The target is a Fido domain-containing protein from Betaproteobacteria: MLDAAFVLQIHDEILLEEPGLAGFSGRGFDGLQSTLARIDNWAQYAGLNDVFGIAAMYGVAIARGHVFNDANKRTALVSALTYLRLQGITVDRDARLEEIMVRVAEGTIGLERFAEILWLIALGDDDFDPLD

The starting design is a 63-residue minibinder: DIKGADPDAMTEPELNSLILKVLKELMKKGGKKAAEKLAKKGFTSKDLVKITKIAIKIVEENQ

Structure prediction before any mutation:
Amino acid sequence: MLDAAFVLQIHDEILLEEPGLAGFSGRGFDGLQSTLARIDNWAQYAGLNDVFGIAAMYGVAIARGHVFNDANKRTALVSALTYLRLQGITVDRDARLEEIMVRVAEGTIGLERFAEILWLIALGDDDFDPLD
Amino acid sequence: DIKGADPDAMTEPELNSLILKVLKELMKKGGKKAAEKLAKKGFTSKDLVKITKIAIKIVEENQ
Repeated sequence: MLDAAFVLQIHDEILLEEPGLAGFSGRGFDGLQSTLARIDNWAQYAGLNDVFGIAAMYGVAIARGHVFNDANKRTALVSALTYLRLQGITVDRDARLEEIMVRVAEGTIGLERFAEILWLIALGDDDFDPLD
Repeated sequence: DIKGADPDAMTEPELNSLILKVLKELMKKGGKKAAEKLAKKGFTSKDLVKITKIAIKIVEENQ
């Protein structure tokens, strides 16, 4: 599971690569901690083997939660992929992931579909349409 | 490596890595529907060891 300090570190590293407005958008570190605690509680309820579902929860919660002033979508994506890597699953960066995160943030791609997209990319499926 | 793997002796991250490798091999051999169904079950099942063994058997039978 990812803690708030780790997610903040991911966000800080992203801003080093692509500058933007730093800091939280009004909920602060405590708001991030609360968001991640809800994911941890759900993961314990769902069992240890729902790793793509948990990764998708990090992506959805961070992208939609207005956690940071900037880089919410990219922080959400990197957090989801980092969780998977910690679980033994490497998902290579895919050009489609940026548009997918836009759709996740807008709500047009939901949690279940985002989890499915993550494991489709992990399997190397190049033929699926992420917007279906 | 798929050959010589013992799923009963593996950690969950090792199992996740192994089953992903196995499912990728099944995708290459034209078993896309089977691989997708097993991925959905394998990564959400409490029986990760059991699903991994099934996936290995399917790949070996298609060699």

The site combines hydrophobic target residues, including Phe52, Ile89, Trp119 and Leu123, with polar loops carrying Asn49, Asp50, Asp125 and Asp127. The binder lays its first two helices across this surface. All structures and binding effects here are computed predictions, not measurements.

Each variant makes its swaps in the template, the best binder so far, and is compared with it. The starting design is the first template.

## L20K and D47I

With L20K and D47I, predicted affinity is much lower. The binder's Leu20 rests against target Ala122 and Leu123, while its Asp47 only grazes target Asn49. The variant has no reliable bound position. Putting a charged lysine on a hydrophobic patch is a plausible cause, though the swaps are not tested separately.

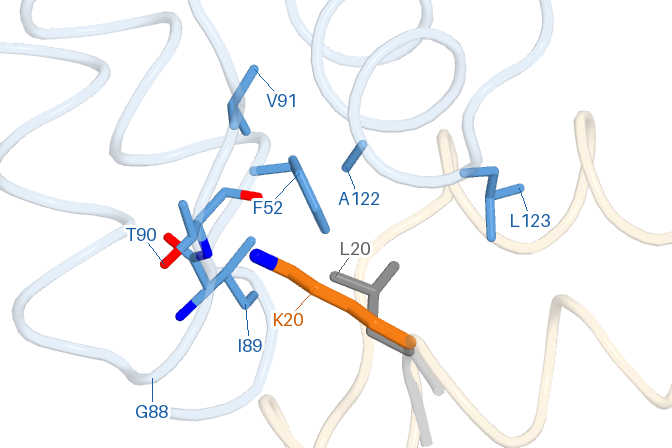
L20K overlaid on the template's pose, with the old side chain gray, the new one orange, and target residues including Ala122 and Leu123 blue. Here and below, any dashes link polar atoms that lie close in one sampled model; some don't hold up in repeat predictions, and the text doesn't count them.

## K24E and K32Q

Swapping in K24E and K32Q makes the modelled interaction much weaker. In the template, Lys24 leans on target Leu123 and Lys32 forms a salt bridge with target Asp125. The variant cannot be placed with confidence. Removing positive charge and adding negative charge probably suits this acidic edge poorly.

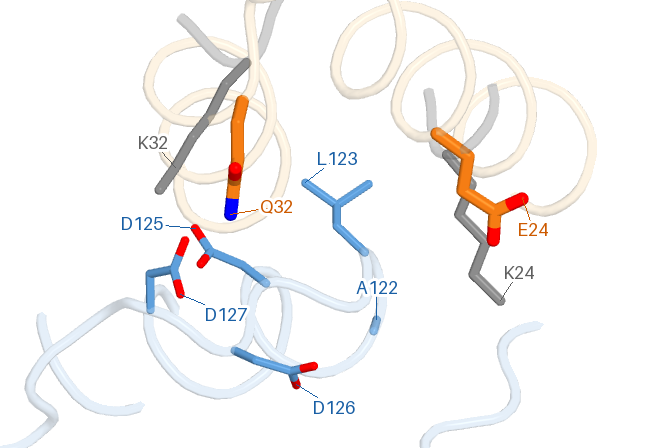
K24E and K32Q overlaid on the template's pose, near target Leu123, Asp125 and Asp127.

## G31L and E36R

G31L with E36R gives a much higher predicted affinity, and this variant becomes the template. Binder position 31 makes no lasting contact before or after. Glu36, however, holds a negative charge near target Asp125, whereas Arg36 forms salt bridges with target Asp125 and Asp127 and still touches Leu120. Turning repulsion into attraction likely explains the gain, even though the binder's Lys32 loses its own bridge.

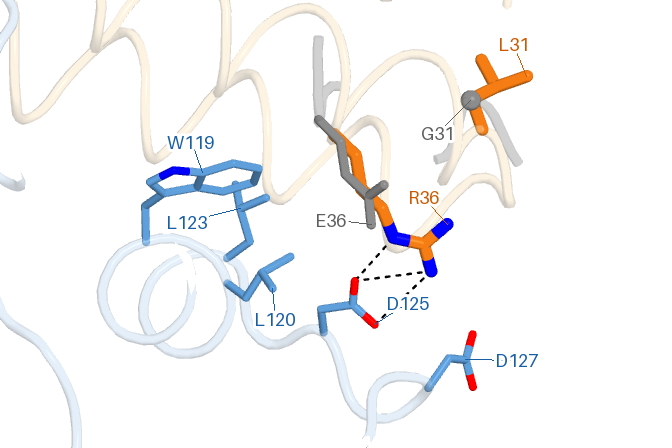
G31L and E36R, with target Trp119, Leu120, Asp125 and Asp127.

## K40Y and F43Y

The predicted effect of K40Y plus F43Y is negative. The binder's Tyr40 lies against target Trp119 as the lysine did, and its Tyr43 keeps target Phe52 while adding Ile89. These contacts do not explain the decline.

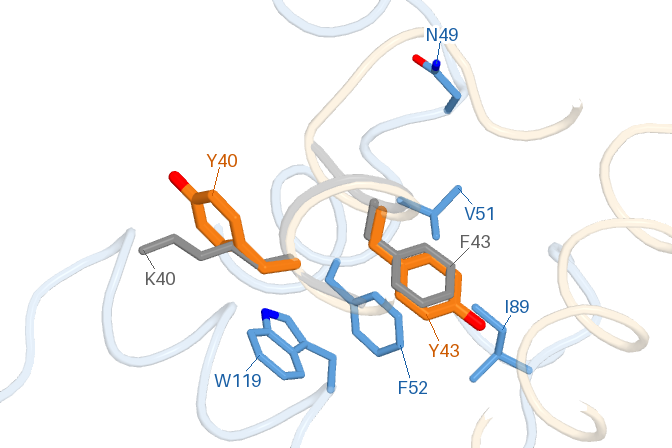
K40Y and F43Y, with target Phe52, Ile89 and Trp119.

## R36L and F43H

With R36L and F43H, the modelled interface deteriorates sharply. The binder's Leu36 still reaches target Leu120 but cannot form salt bridges, although Lys32 regains one with target Asp125. Its His43 leaves target Phe52 and merely brushes Asn49 and Asp50. Lost charge pairing and lost aromatic packing may both contribute.

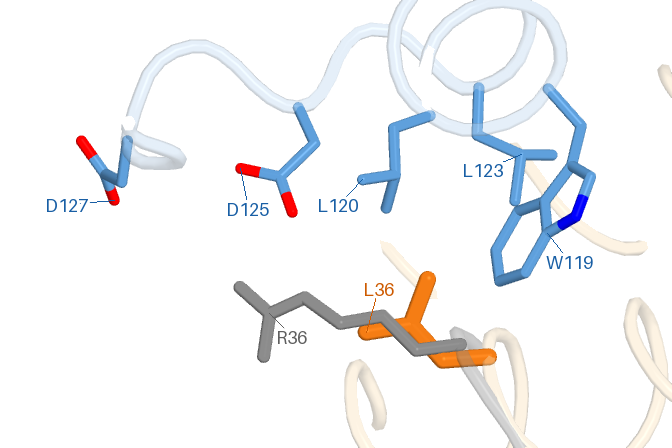
R36L beside target Leu120, Asp125 and Asp127.

## F43N

The F43N variant is expected to be a much weaker binder. Its Asn43 still meets target Phe52 and also reaches Trp119, while its Met27 picks up target Leu123. Touching is apparently not enough: a small polar amide is probably a poor substitute for a phenyl ring among hydrophobic neighbors.

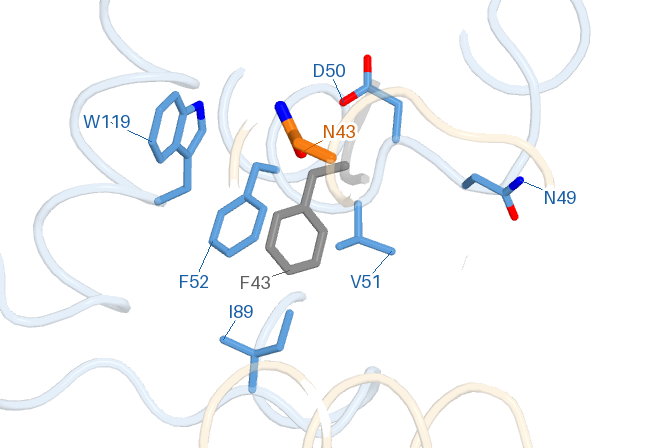
F43N among target Val51, Phe52, Ile89 and Trp119.

## L20G, R36Q and L48A

Predicted affinity is far lower with L20G, R36Q and L48A, and no dependable pose emerges. Glycine removes the binder side chain that meets target Ala122 and Leu123, and glutamine lacks the charge that pairs with target Asp125 and Asp127. The binder's Leu48 has no steady contact with the target, though shortening it could affect the fold.

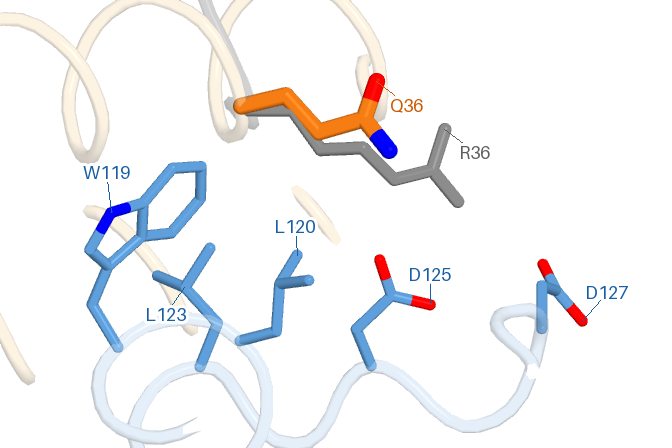
R36Q overlaid on the template's pose, near target Leu120, Asp125 and Asp127.

## A35S, F43N and K46G

Together, A35S, F43N and K46G make the modelled interaction much weaker. Binder position 35 skims target Leu123 either way, and Gly46 gains a backbone hydrogen bond to target Asn49. The binder's Asn43 again sits against target Phe52 and Trp119. Given its effect alone, F43N could account for the loss.

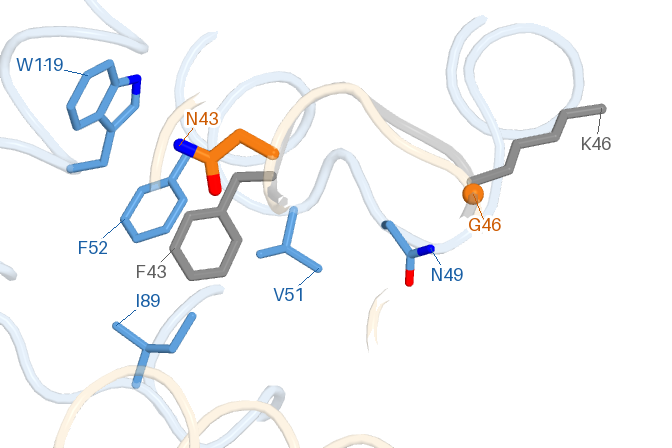
F43N and K46G, with target Asn49, Phe52 and Trp119.

## L20T

L20T leaves predicted affinity about the same, so the template stays. The binder's Thr20 makes only glancing contact with target Ile89, Ala122 and Leu123. Elsewhere, its Lys24 gains a salt bridge with target Asp92 and its Met27 settles on target Leu123, which may offset the looser packing.

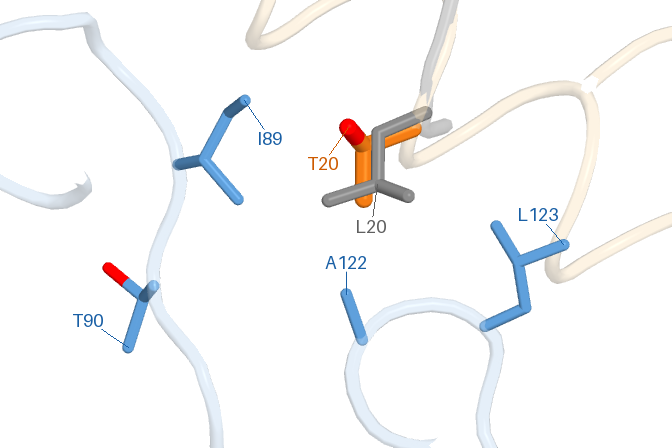
L20T beside target Ile89, Ala122 and Leu123.

## N16S, L20S and F43W

Combining N16S, L20S and F43W has a strongly negative predicted effect. The template's Asn16 hydrogen-bonds to the backbone of target Gln87, while its Leu20 and Phe43 supply hydrophobic packing. The variant's placement is uncertain. The serines may be too small and polar, or the tryptophan too bulky, but the effects cannot be separated.

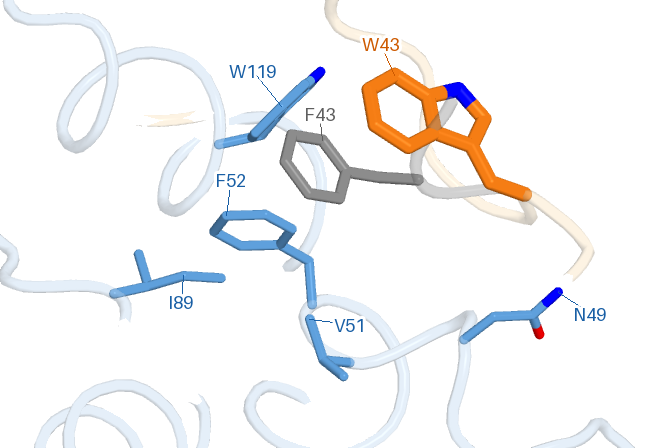
F43W among target Val51, Phe52, Ile89 and Trp119.

## I2F, L20M and T44S

The modelled interface improves with I2F, L20M and T44S, and all three enter the template. Binder positions 2 and 44 have no stable target contact before or after. Met20 keeps target Ala122 and Leu123 and extends to Phe52 and Ile89, while the binder's Phe43 gains target Val51 and Ile89. Methionine's flexible, nonpolar reach is the likeliest explanation, although it is not tested alone.

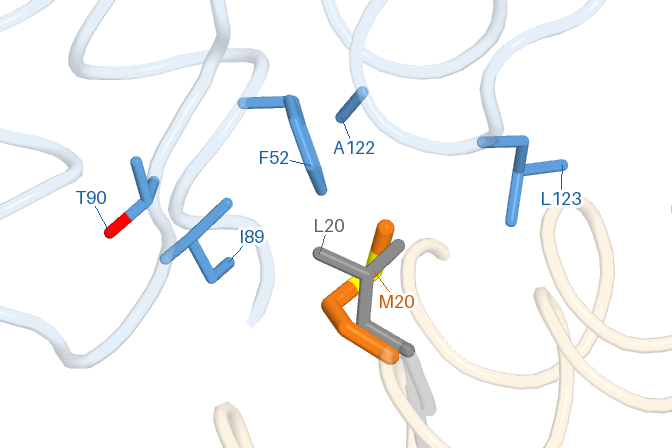
L20M with target Phe52, Ile89, Ala122 and Leu123.

## P13A, R36M and F43Y

A variant carrying P13A, R36M and F43Y is expected to be a far weaker binder, and it finds no convincing pose. In the template, Pro13 touches target Gln87, Arg36 pairs with target Asp125, and Phe43 nestles against target Val51, Phe52 and Ile89. Losing the charge and bringing a hydroxyl into that nonpolar patch could both be costly.

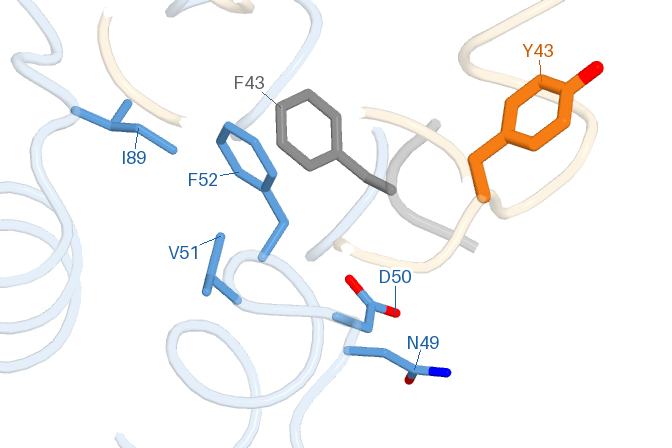
F43Y overlaid on the template's pose, near target Val51, Phe52 and Ile89.

## N16M

Predicted affinity is lower with N16M. The binder's Met16 contacts target Val51 and Ile89 but gives up the hydrogen bond to the backbone of Gln87. Its Pro13 also loses target Gln87, and its Phe43 trades target Val51 and Ile89 for Trp119. Methionine seems to remove a polar anchor while competing for surface that the binder already covers.

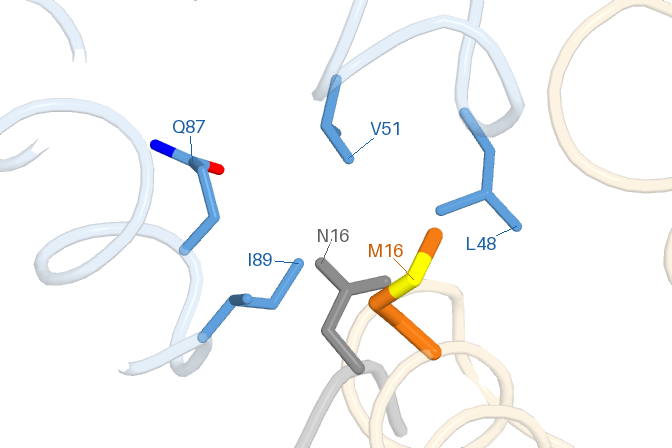
N16M beside target Val51, Gln87 and Ile89.

## A39Y

With A39Y, the modelled interaction gets weaker. The binder's Ala39 touches only target Trp119, and tyrosine adds Phe52. However, binder Arg36 loses target Leu120 and binder Phe43 loses target Phe52, suggesting that the large ring crowds its neighbors.

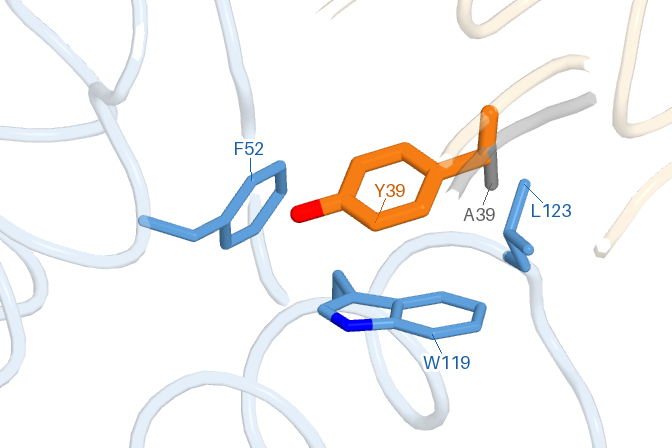
A39Y with target Phe52, Trp119 and Leu123.

## A39I

A39I has a positive predicted effect and joins the template. The binder's Ile39 spans target Phe52, Trp119 and Leu123, apparently filling space that alanine leaves open. Binder Met27 gains target Leu123, and the Ser45 backbone hydrogen-bonds to target Asn49. These gains seem to outweigh the binder's Pro13 leaving target Gln87 and its Met20 leaving target Leu123.

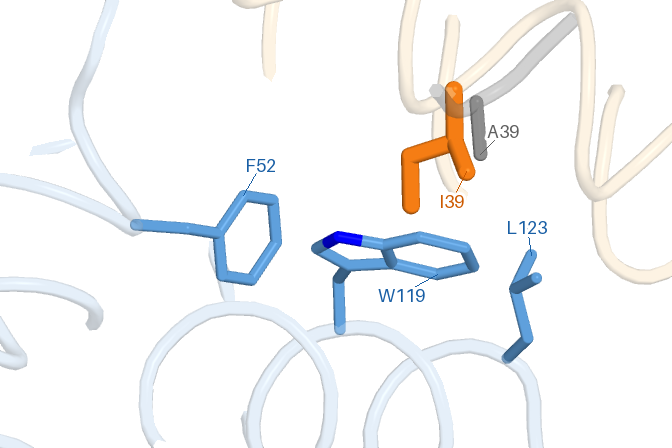
A39I with target Phe52, Trp119 and Leu123.

## R36E and I39Q

The modelled interface deteriorates greatly with R36E and I39Q. The binder's Glu36 holds no steady contact, plausibly because the acidic loop repels it, and its polar Gln39 retains only target Trp119. Binder Lys32 also loses a salt bridge with target Asp127, and Ser45 loses its hydrogen bond to target Asn49.

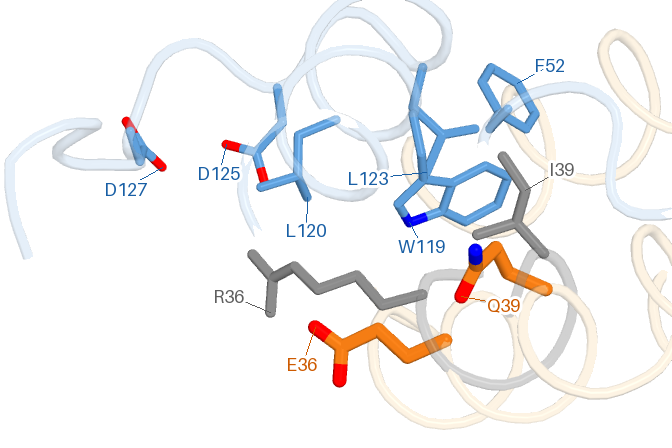
R36E and I39Q, with target Phe52, Trp119, Asp125 and Asp127.

## R36V and S45R

R36V and S45R leave predicted affinity much lower. The binder's Val36 keeps target Trp119 but loses Leu120 and Asp125, and its Arg45 no longer bonds to target Asn49. Binder Lys32 switches from target Asp127 to Asp125, which apparently cannot make up for these losses.

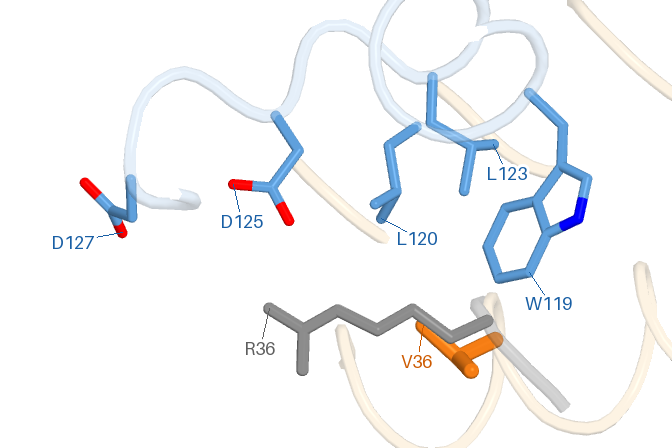
R36V beside target Trp119, Leu120 and Asp125.

## N16Q, R36W and I39Y

With N16Q, R36W and I39Y, the modelled interaction gets far weaker, and no trustworthy pose remains. The longer glutamine may misplace the hydrogen bond to target Gln87, tryptophan cannot form a salt bridge with target Asp125, and tyrosine may crowd the surface around target Phe52. Any of the three could contribute.

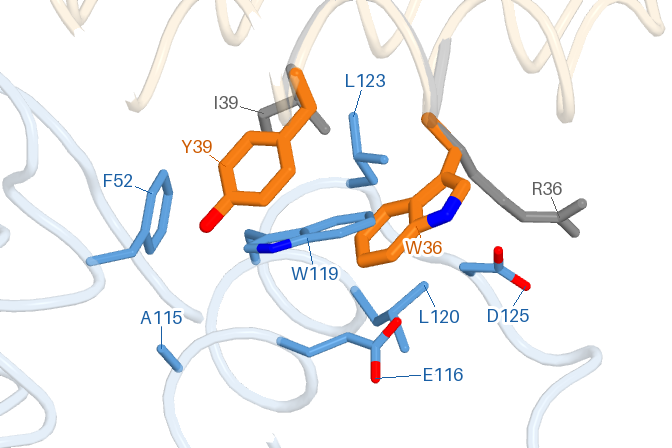
R36W and I39Y overlaid on the template's pose, near target Phe52, Trp119 and Asp125.

## What this target wants

The best design overall carries I2F, L20M, G31L, E36R, A39I and T44S: DFKGADPDAMTEPELNSLIMKVLKELMKKGLKKAARKLIKKGFSSKDLVKITKIAIKIVEENQ

Its predicted affinity is much higher than the starting design's, and its interface is modelled with confidence.

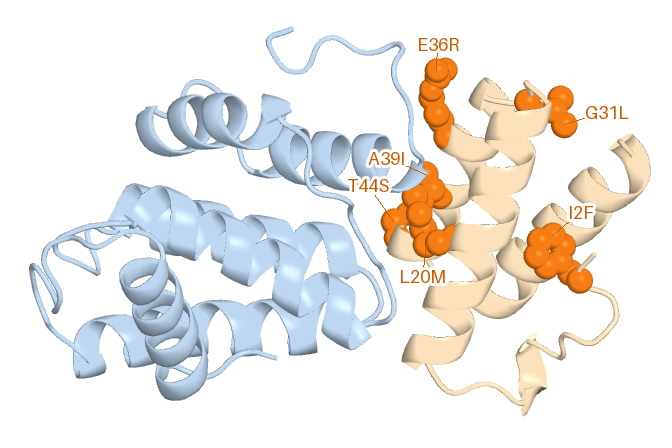
The final complex, with the target pale blue, the binder pale orange and the side chains that differ from the start as orange spheres.

The predictions favor a hydrophobic center with polar anchors on either side. On the binder's second helix, that means phenylalanine at 43 against target Val51, Phe52 and Ile89, and a medium-sized nonpolar residue, isoleucine, at 39 against target Phe52, Trp119 and Leu123. At 36 they favor arginine, whose long chain lies on target Trp119 and Leu120 while its charge meets Asp125. The binder's Lys32 complements it at target Asp127.

On the first helix, the predictions prefer asparagine at 16 for its hydrogen bond to the backbone of target Gln87. Position 20 has some latitude: the best design places methionine against target Ile89 and Ala122, but threonine does about as well as leucine.

Single swaps argue against asparagine at 43, tyrosine at 39 and methionine at 16. Combined swaps suggest, less directly, avoiding other replacements for the binder's Phe43 or Arg36, lysine or very small residues at 20, and negative charge facing the target's acidic loop.